# Side-chain swaps in a nanobody against a DUF4357 domain-containing protein

The target was a DUF4357 domain-containing protein from Eubacteriales.

Target sequence: MEIEVIAKGRNMCYDAVGIYDGKGLTVLKGSRISATVANKMNPVAVKLRESKDTVDDDFVLKRDVTFRSSSTAASFVTGSIANGMRVWKLKDGKPLGSIQEK

Starting nanobody, numbered sequentially along the chain: QVQLVESGGGLVQAGGSLRLSCAASGITFSLAIMAWYRQDPGKQRALVARITTTGNIAYDDSVKGRFTISRDNAKNTVHLQMNSLKPEDTAVYYCNAYLPSESRNYWGQGTQVTVSS

In silico complex, binder last:
């Protein structure tokens, strides 16, 4: 069972949508990622952010991108080390991690 | 039984406009990610526009600024407003519904759009 999730930053510094499949997360085309990257960031996510086939000049995804974990997807979107279980939200605004508390 | 029924295609001169409509039945429409795809002869279907259940929208680069996708959950419809049409927009356009809860895609029969120069 898959779930649509969203990540929105302050002042819209990122605005992304993904499909969570229970482990991995696909960030959808049209998502906007943060323009800035922290110094100590996942190098795979940094390399993807620099790909002109993946991210346009406005930091918008040109294609769907699948990550093996929600946290790697969150780091890609936010430009910083991130906890995907907190960054990704369900439609009701609860964090993605809330589905595991039951 | 799931049905997606497209309408609004046809022949139009370059620079003109068309509005495609897709009426959905047999699914919980508000839970569907709706999209329009196009198919050129001998090619795979390609995403033109997508609108998610939370209202996030994506467009293919070639149609940005010219096409607008919208949905009406009360009427179970999705639309594609196609402005400033070019001969390169000629294709069969398909309505698509993806339901994440089912991990399943549904497709319409397609509607032909032909743009003459």
């Amino acid at each position: 069972m898959e779930i649509e999730v969203i990540a929105k930053g302050r002042n819209m510094c990122y605005d992304a949508v993904g499909i969570y499949d229970g482990k991995g997360l696909t960030v959808l085309k049209g998502s906007r990622i943060s323009a800035t990257v922290a110094n100590k960031m996942n190098p795979v996510a940094v390399k993807l952010r620099e790909s002109k086939d993946t991210v346009d000049d406005d930091f918008v995804l040109k294609r769907d991108v699948t990550f093996r974990s929600s946290s790697t997807a969150a780091s890609f979107v936010t430009g910083s080390i991130a906890n995907g279980m907190r960054v990704w939200k369900l439609k009701d605004g609860k964090p993605l991690g809330s589905i595991q508390e039951k | 039984q799931v049905q997606l029924v497209e309408s609004g295609g046809g022949l139009v001169q370059a620079g003109g406009s068309l509005r495609l409509s897709c009426a959905a039945s047999g699914i919980t429409f508000s839970l569907a990610i709706m999209a329009w795809y196009r198919q050129d002869p001998g090619k795979q279907r390609a995403l033109v526009a997508r609108i998610t259940t939370t209202g996030n929208i994506a467009y293919d680069d070639s149609v940005k600024g010219r096409f607008t996708i919208s949905r009406d959950n009360a009427k179970n419809t999705v639309h594609l407003q196609m402005n400033s049409l070019k001969p390169e927009d000629t294709a069969v356009y398909y309505c698509n519904a993806y339901l994440p809860s089912e991990s399943r895609n549904y497709w319409g029969q397609g509607t032909q759009v032909t743009v003459s120069s």

All structures and binding effects described here were predicted by computation, and none was measured.

## 1. S30T and L31I

Together, S30T and L31I were predicted to destabilize the complex relative to the starting design. In the binder's CDR1, S30 had only grazed target K91, whereas T30 made a backbone hydrogen bond to it. Neither residue at position 31 held a steady contact. Binder R50 also gained a hydrogen bond to the backbone of target K29, so the contacts did not explain the loss. Neither swap was kept.

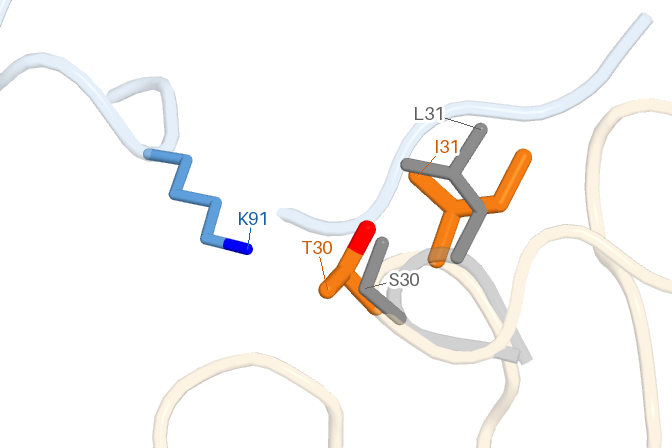
S30T and L31I near target K91, with old side chains in gray, new ones in orange and target residues in blue. Only one of the repeated predictions is pictured each time, with dashes for its possible hydrogen bonds; the text goes by what most predictions agree on, which may be fewer bonds.

## 2. A58T and P100Y

Predicted binding after A58T and P100Y was much weaker. Binder A58 in CDR2 had rested against target K29, while P100 in CDR3 had packed against target E2 and shared a backbone-to-backbone hydrogen bond with it. The variant could not be placed reliably on the target and was dropped. Tyrosine may have been too bulky at position 100, but the two effects could not be separated.

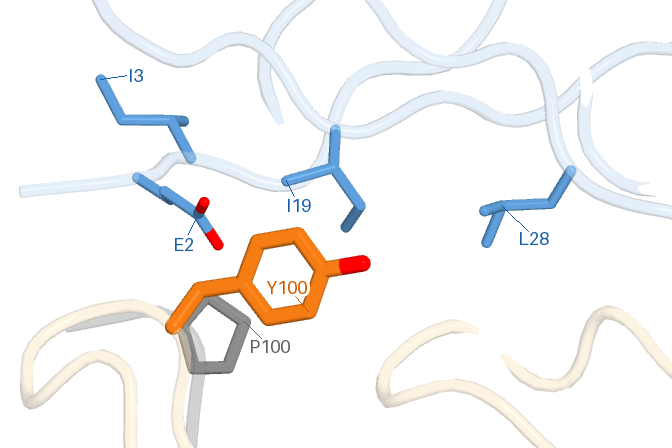
P100Y laid onto the earlier design's pose, with target E2, I3, I19 and L28.

## 3. Y59G and S103G

Relative to the starting design, Y59G and S103G greatly weakened the modelled association. Binder Y59 in CDR2 had made only glancing contact with target K29, as had S103 in CDR3 with target E2. No dependable binding arrangement emerged, and the pair was discarded. With so little direct contact at stake, the glycines may instead have made the binding loops too flexible.

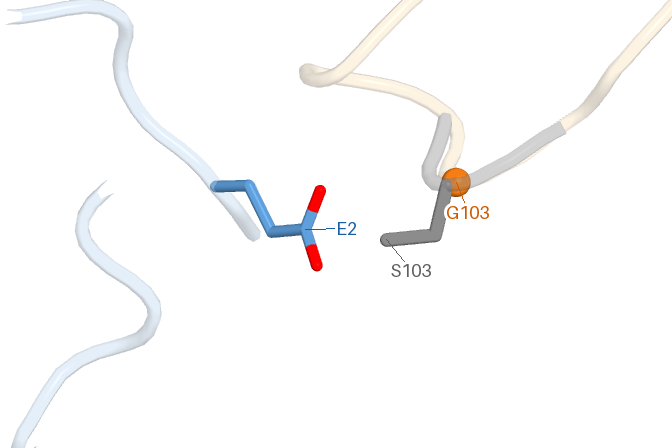
S103G overlaid on the earlier design's pose, beside target E2.

## 4. Y98R

The computed verdict on Y98R was a large loss. In the binder's CDR3, the tyrosine's hydrogen bond to target E2 became a salt bridge. Binder R50 and S101 gained hydrogen bonds to the backbones of target K29 and E2, respectively, while binder T54 lost its backbone hydrogen bond to target E4. Charge pairing apparently could not make up for the missing aromatic ring or the disturbed grip on E4. Y98 was retained.

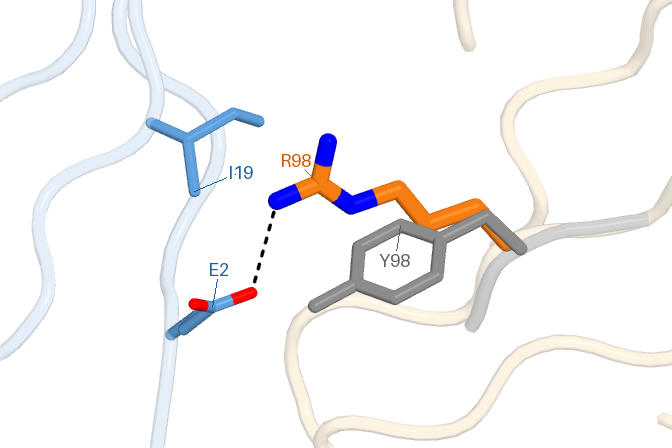
Y98R with target E2 and I19.

## 5. T53A

T53A was predicted to make the nanobody bind far worse. Binder T53 in CDR2 had hydrogen-bonded to E4, on a target strand, through both backbone and side-chain contacts. Alanine has no hydroxyl to offer a glutamate, and the variant's position on the target became uncertain. This suggested that the threonine helped anchor the interface, and it stayed.

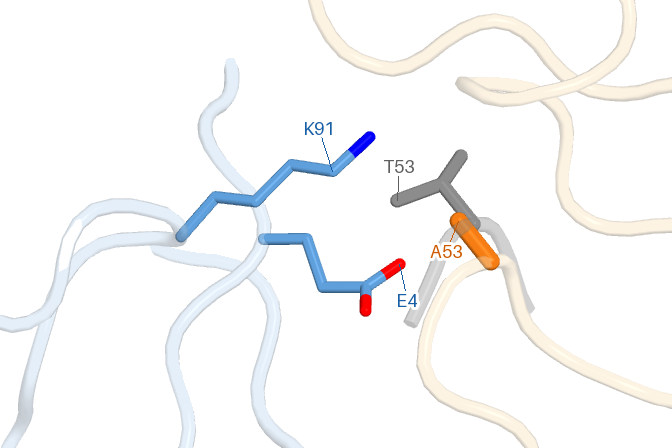
T53A with target E4 and K91.

## 6. P100A

P100A was a large predicted regression from the best design so far, still the starting sequence. The binder's proline had lain against target E2 and bonded to its backbone, whereas the alanine variant yielded no trustworthy complex and was set aside. Alanine can form the same backbone bond, so the loss more likely reflected reduced nonpolar surface or a looser CDR3.

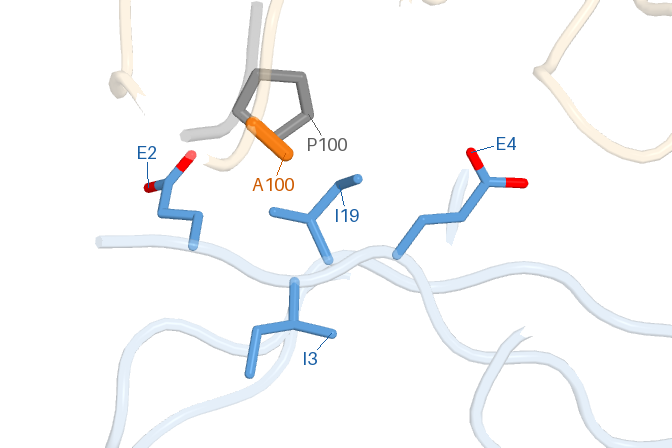
P100A with target E2, I3, E4 and I19.

## 7. P100L

P100L stabilized the predicted complex. Binder L100 preserved the backbone hydrogen bond and packing with target E2 and also reached I19 on a target strand. Further packing appeared between binder I33 and target I19, binder T54 and target E4, and binder Y98 and target E2. Leucine plausibly covered a hydrophobic patch that proline and alanine were too short to reach. This variant became the best design so far.

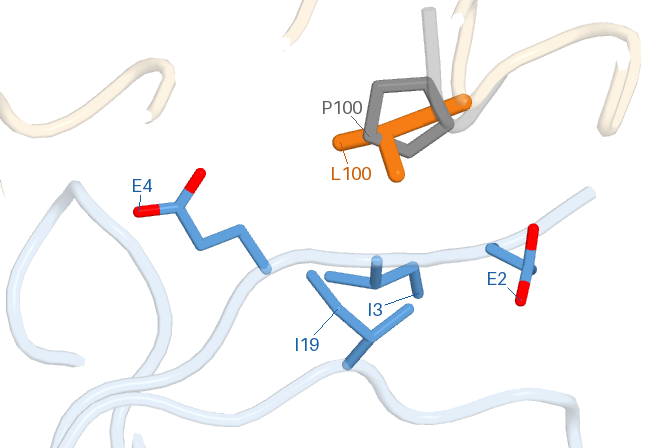
P100L with target E2, I3, E4 and I19.

## 8. T54S

Computed binding after T54S was about the same as for the P100L design. Serine at this CDR2 position kept the hydrogen bonds to target E4 but gave up packing against target E4, I6 and K91. The hydrogen bonding therefore seemed to matter more than threonine's methyl group. With no gain from the swap, T54 remained.

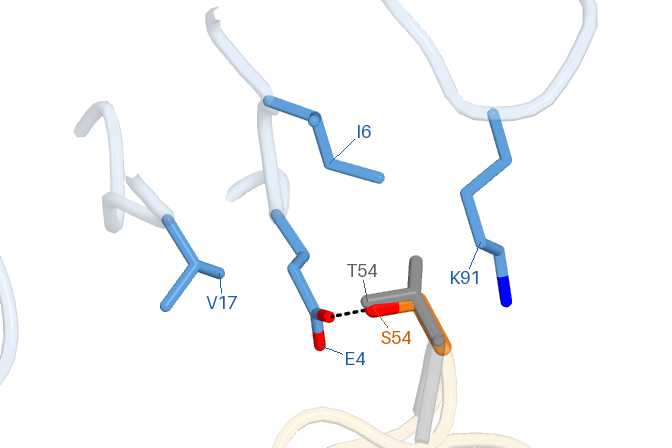
T54S with target E4, I6, V17 and K91.

## 9. S103I

Relative to the best design so far, S103I weakened the predicted association. In the P100L design, binder S103 hydrogen-bonded to target E2. Isoleucine replaced that bond with packing against target M1 and E2. Nonpolar contact was probably a poor substitute for a hydroxyl beside this charged residue, and the swap was not carried forward.

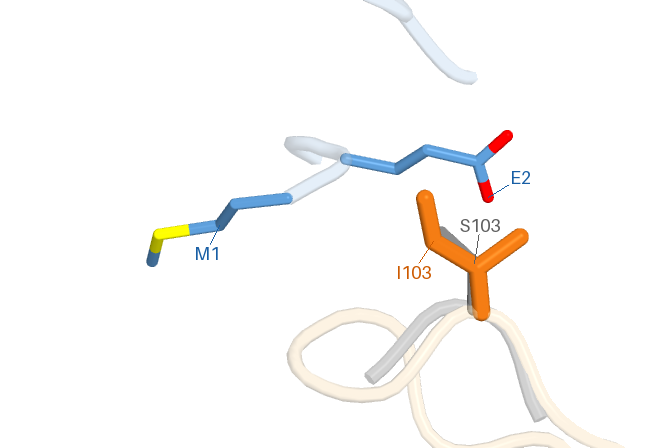
S103I with target M1 and E2.

## 10. G55D and N56A

G55D and N56A together registered a predicted gain. In the binder's CDR2, position 55 had no steady target contact as either glycine or aspartate, and A56 lay against target V17 as N56 had. The contacts thus left the gain unexplained. Alanine may have suited the nonpolar valine better, or aspartate may have favored the loop's bound shape, but neither was tested alone. Both joined P100L in the best design so far.

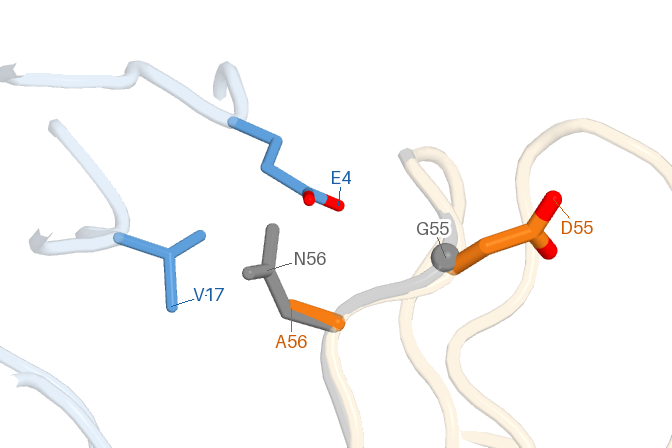
G55D and N56A with target E4 and V17.

## 11. A58I and S101Q

A58I and S101Q made the nanobody bind far worse in the prediction. Binder I58 extended the alanine's contact with target K29 to G30, and Q101 in CDR3 settled against target M1, which serine had only brushed. Meanwhile, binder A56 lost contact with target V17. The larger side chains may have shifted the binder, although neither could be singled out. The pair was rejected.

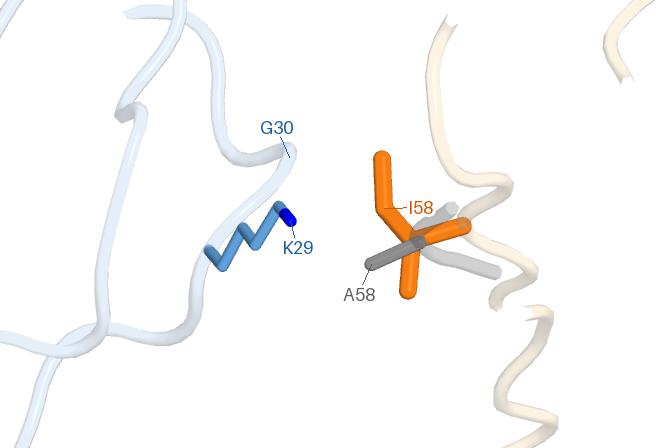
A58I with target K29 and G30.

## 12. I33F and T52Y

I33F with T52Y marked a steep computed decline from the best design so far. In CDR1, binder I33 had contacted target I19, and F33 also reached target E4 and L28. In CDR2, Y52 traded threonine's hydrogen bond and packing with target E4 for contact with target V17 and L28 and a hydrogen bond to the K29 backbone.

Binder T53 gained a hydrogen bond to target K91 but lost its backbone bond to E4, while binder R50 and A56 came away from target L28 and V17, respectively. The added aromatic bulk appeared to disrupt the network around E4, and neither swap was kept.

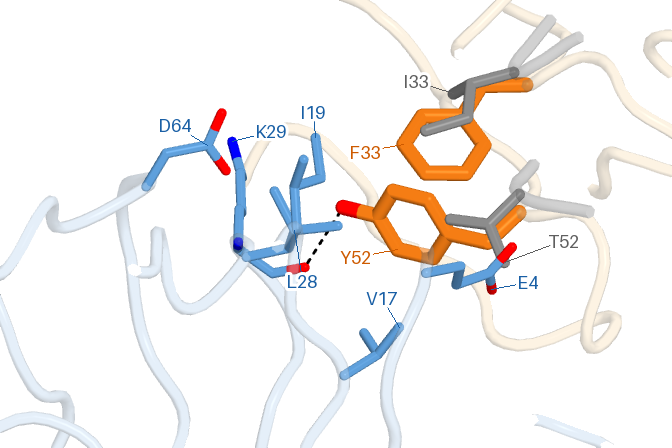
I33F and T52Y with target E4, V17, I19, L28, K29 and D64.

## 13. I33Q

I33Q strongly destabilized the modelled complex. Binder I33 had shared target I19 with binder L100, and with glutamine there the nanobody had no reliable placement. A polar amide was probably ill suited to this hydrophobic cluster, so isoleucine was retained.

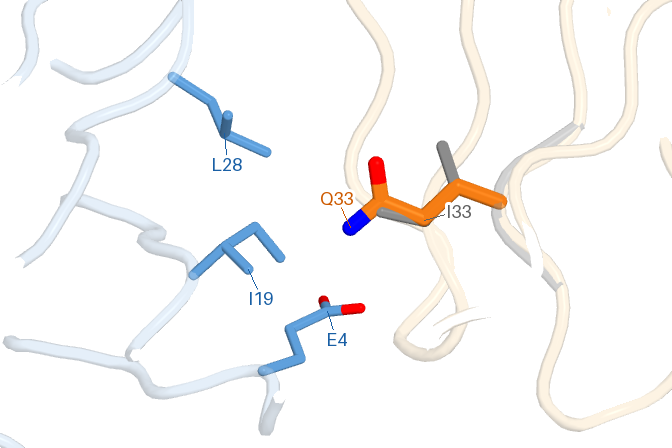
I33Q laid onto the earlier design's pose, with target E4, I19 and L28.

## 14. Y59W and L100I

Binding after Y59W and L100I was expected to be much weaker. Binder W59 preserved the backbone hydrogen bond that Y59 by then made to target K29. Binder I100 still touched target E2 but lost leucine's backbone bond to it and the contact with target I19. Binder I33 and R50 also lost their packing against target I19 and L28, respectively. Isoleucine's branching close to the backbone may have spoiled the fit, although a contribution from tryptophan could not be excluded. The variant was dropped.

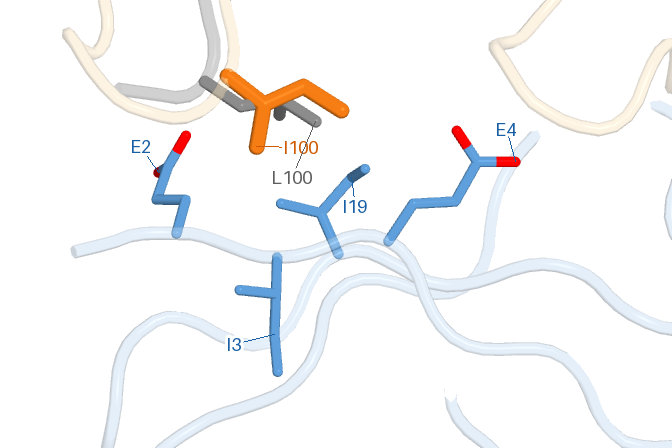
L100I with target E2, I3, E4 and I19.

## 15. A58Y

Compared with the best design so far, A58Y left the predicted association essentially unaltered. Binder Y58 lay against target G30 as well as K29, and binder Y98 gained contact with target I19. Binder R50 exchanged its salt bridge with target D64 for a hydrogen bond to the K29 backbone, and binder A56 left target V17. Gains and losses seemed to cancel, indicating that position 58 could accommodate a large ring. Alanine was kept.

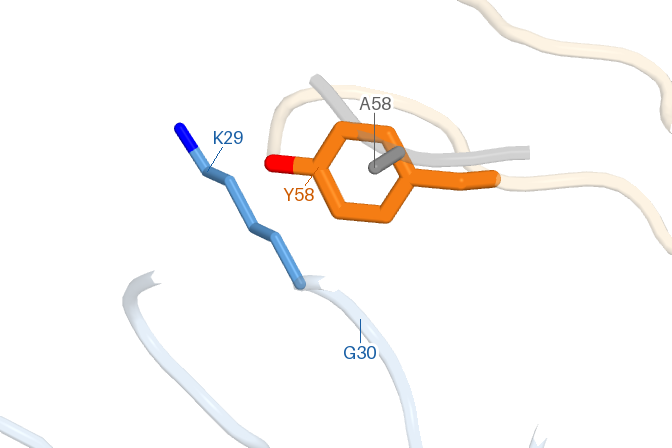
A58Y with target K29 and G30.

## 16. R50D and A58L

R50D and A58L produced a large predicted loss. Binder R50 in CDR2 had packed against target L28 and formed a salt bridge with target D64, while binder A58 had touched target K29. The variant gave no credible bound structure and was discarded. Aspartate may have repelled D64 and been too short to reach L28, but its effect was not isolated from that of A58L.

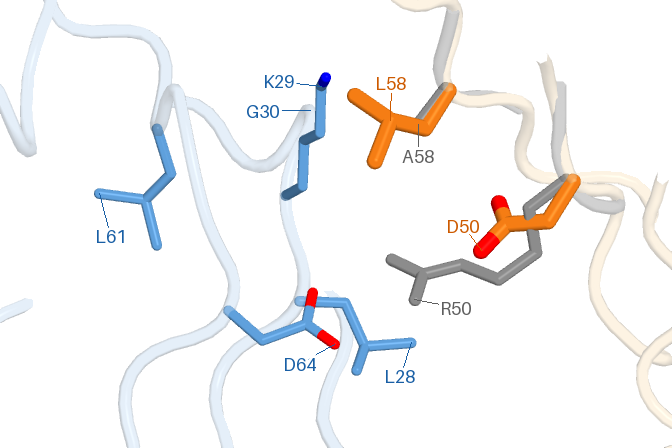
R50D and A58L overlaid on the earlier design's pose, with target L28, K29, G30, L61 and D64.

## Final design and target preferences

The best design overall came from variant 10 and carried G55D, N56A and P100L. It was predicted to bind far better than the starting nanobody, with a confidently modelled interface.

Final sequence: QVQLVESGGGLVQAGGSLRLSCAASGITFSLAIMAWYRQDPGKQRALVARITTTDAIAYDDSVKGRFTISRDNAKNTVHLQMNSLKPEDTAVYYCNAYLLSESRNYWGQGTQVTVSS

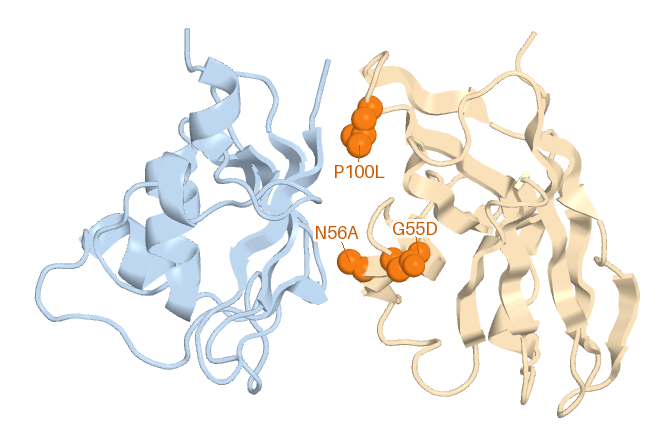
The final complex, with the target in pale blue, the binder in pale orange and side chains that differ from the start as orange spheres.

The predictions favored a binder that met the target's E2 and E4 with hydrogen bonds and covered its I19 with aliphatic side chains. Target E4 was held by small hydroxyl-bearing residues at binder positions 52, 53 and 54, with serine sufficient at 54. Target E2 was held by binder Y98, S103 and the backbone of L100. Binder I33 and L100 covered I19, and leucine at 100 was the only single swap to improve predicted binding.

Around this core, binder R50 supplied a long, positive side chain beside target L28 and D64, although one variant lost the salt bridge at no net cost. Binder D55 and A56 were favored as a pair, with A56 against target V17, and either alanine or tyrosine served at binder position 58.

The predictions argued against alanine at binder positions 53 and 100, glutamine at 33, arginine at 98 and isoleucine at 103. On the less specific evidence of paired swaps, they also disfavored aromatics at 33 and 52, glycines at 59 and 103, aspartate at 50, and tyrosine or isoleucine at 100. New contacts alone were a poor guide, and added packing was favored most clearly where it covered I19 and left the hydrogen bonds to E2 and E4 intact.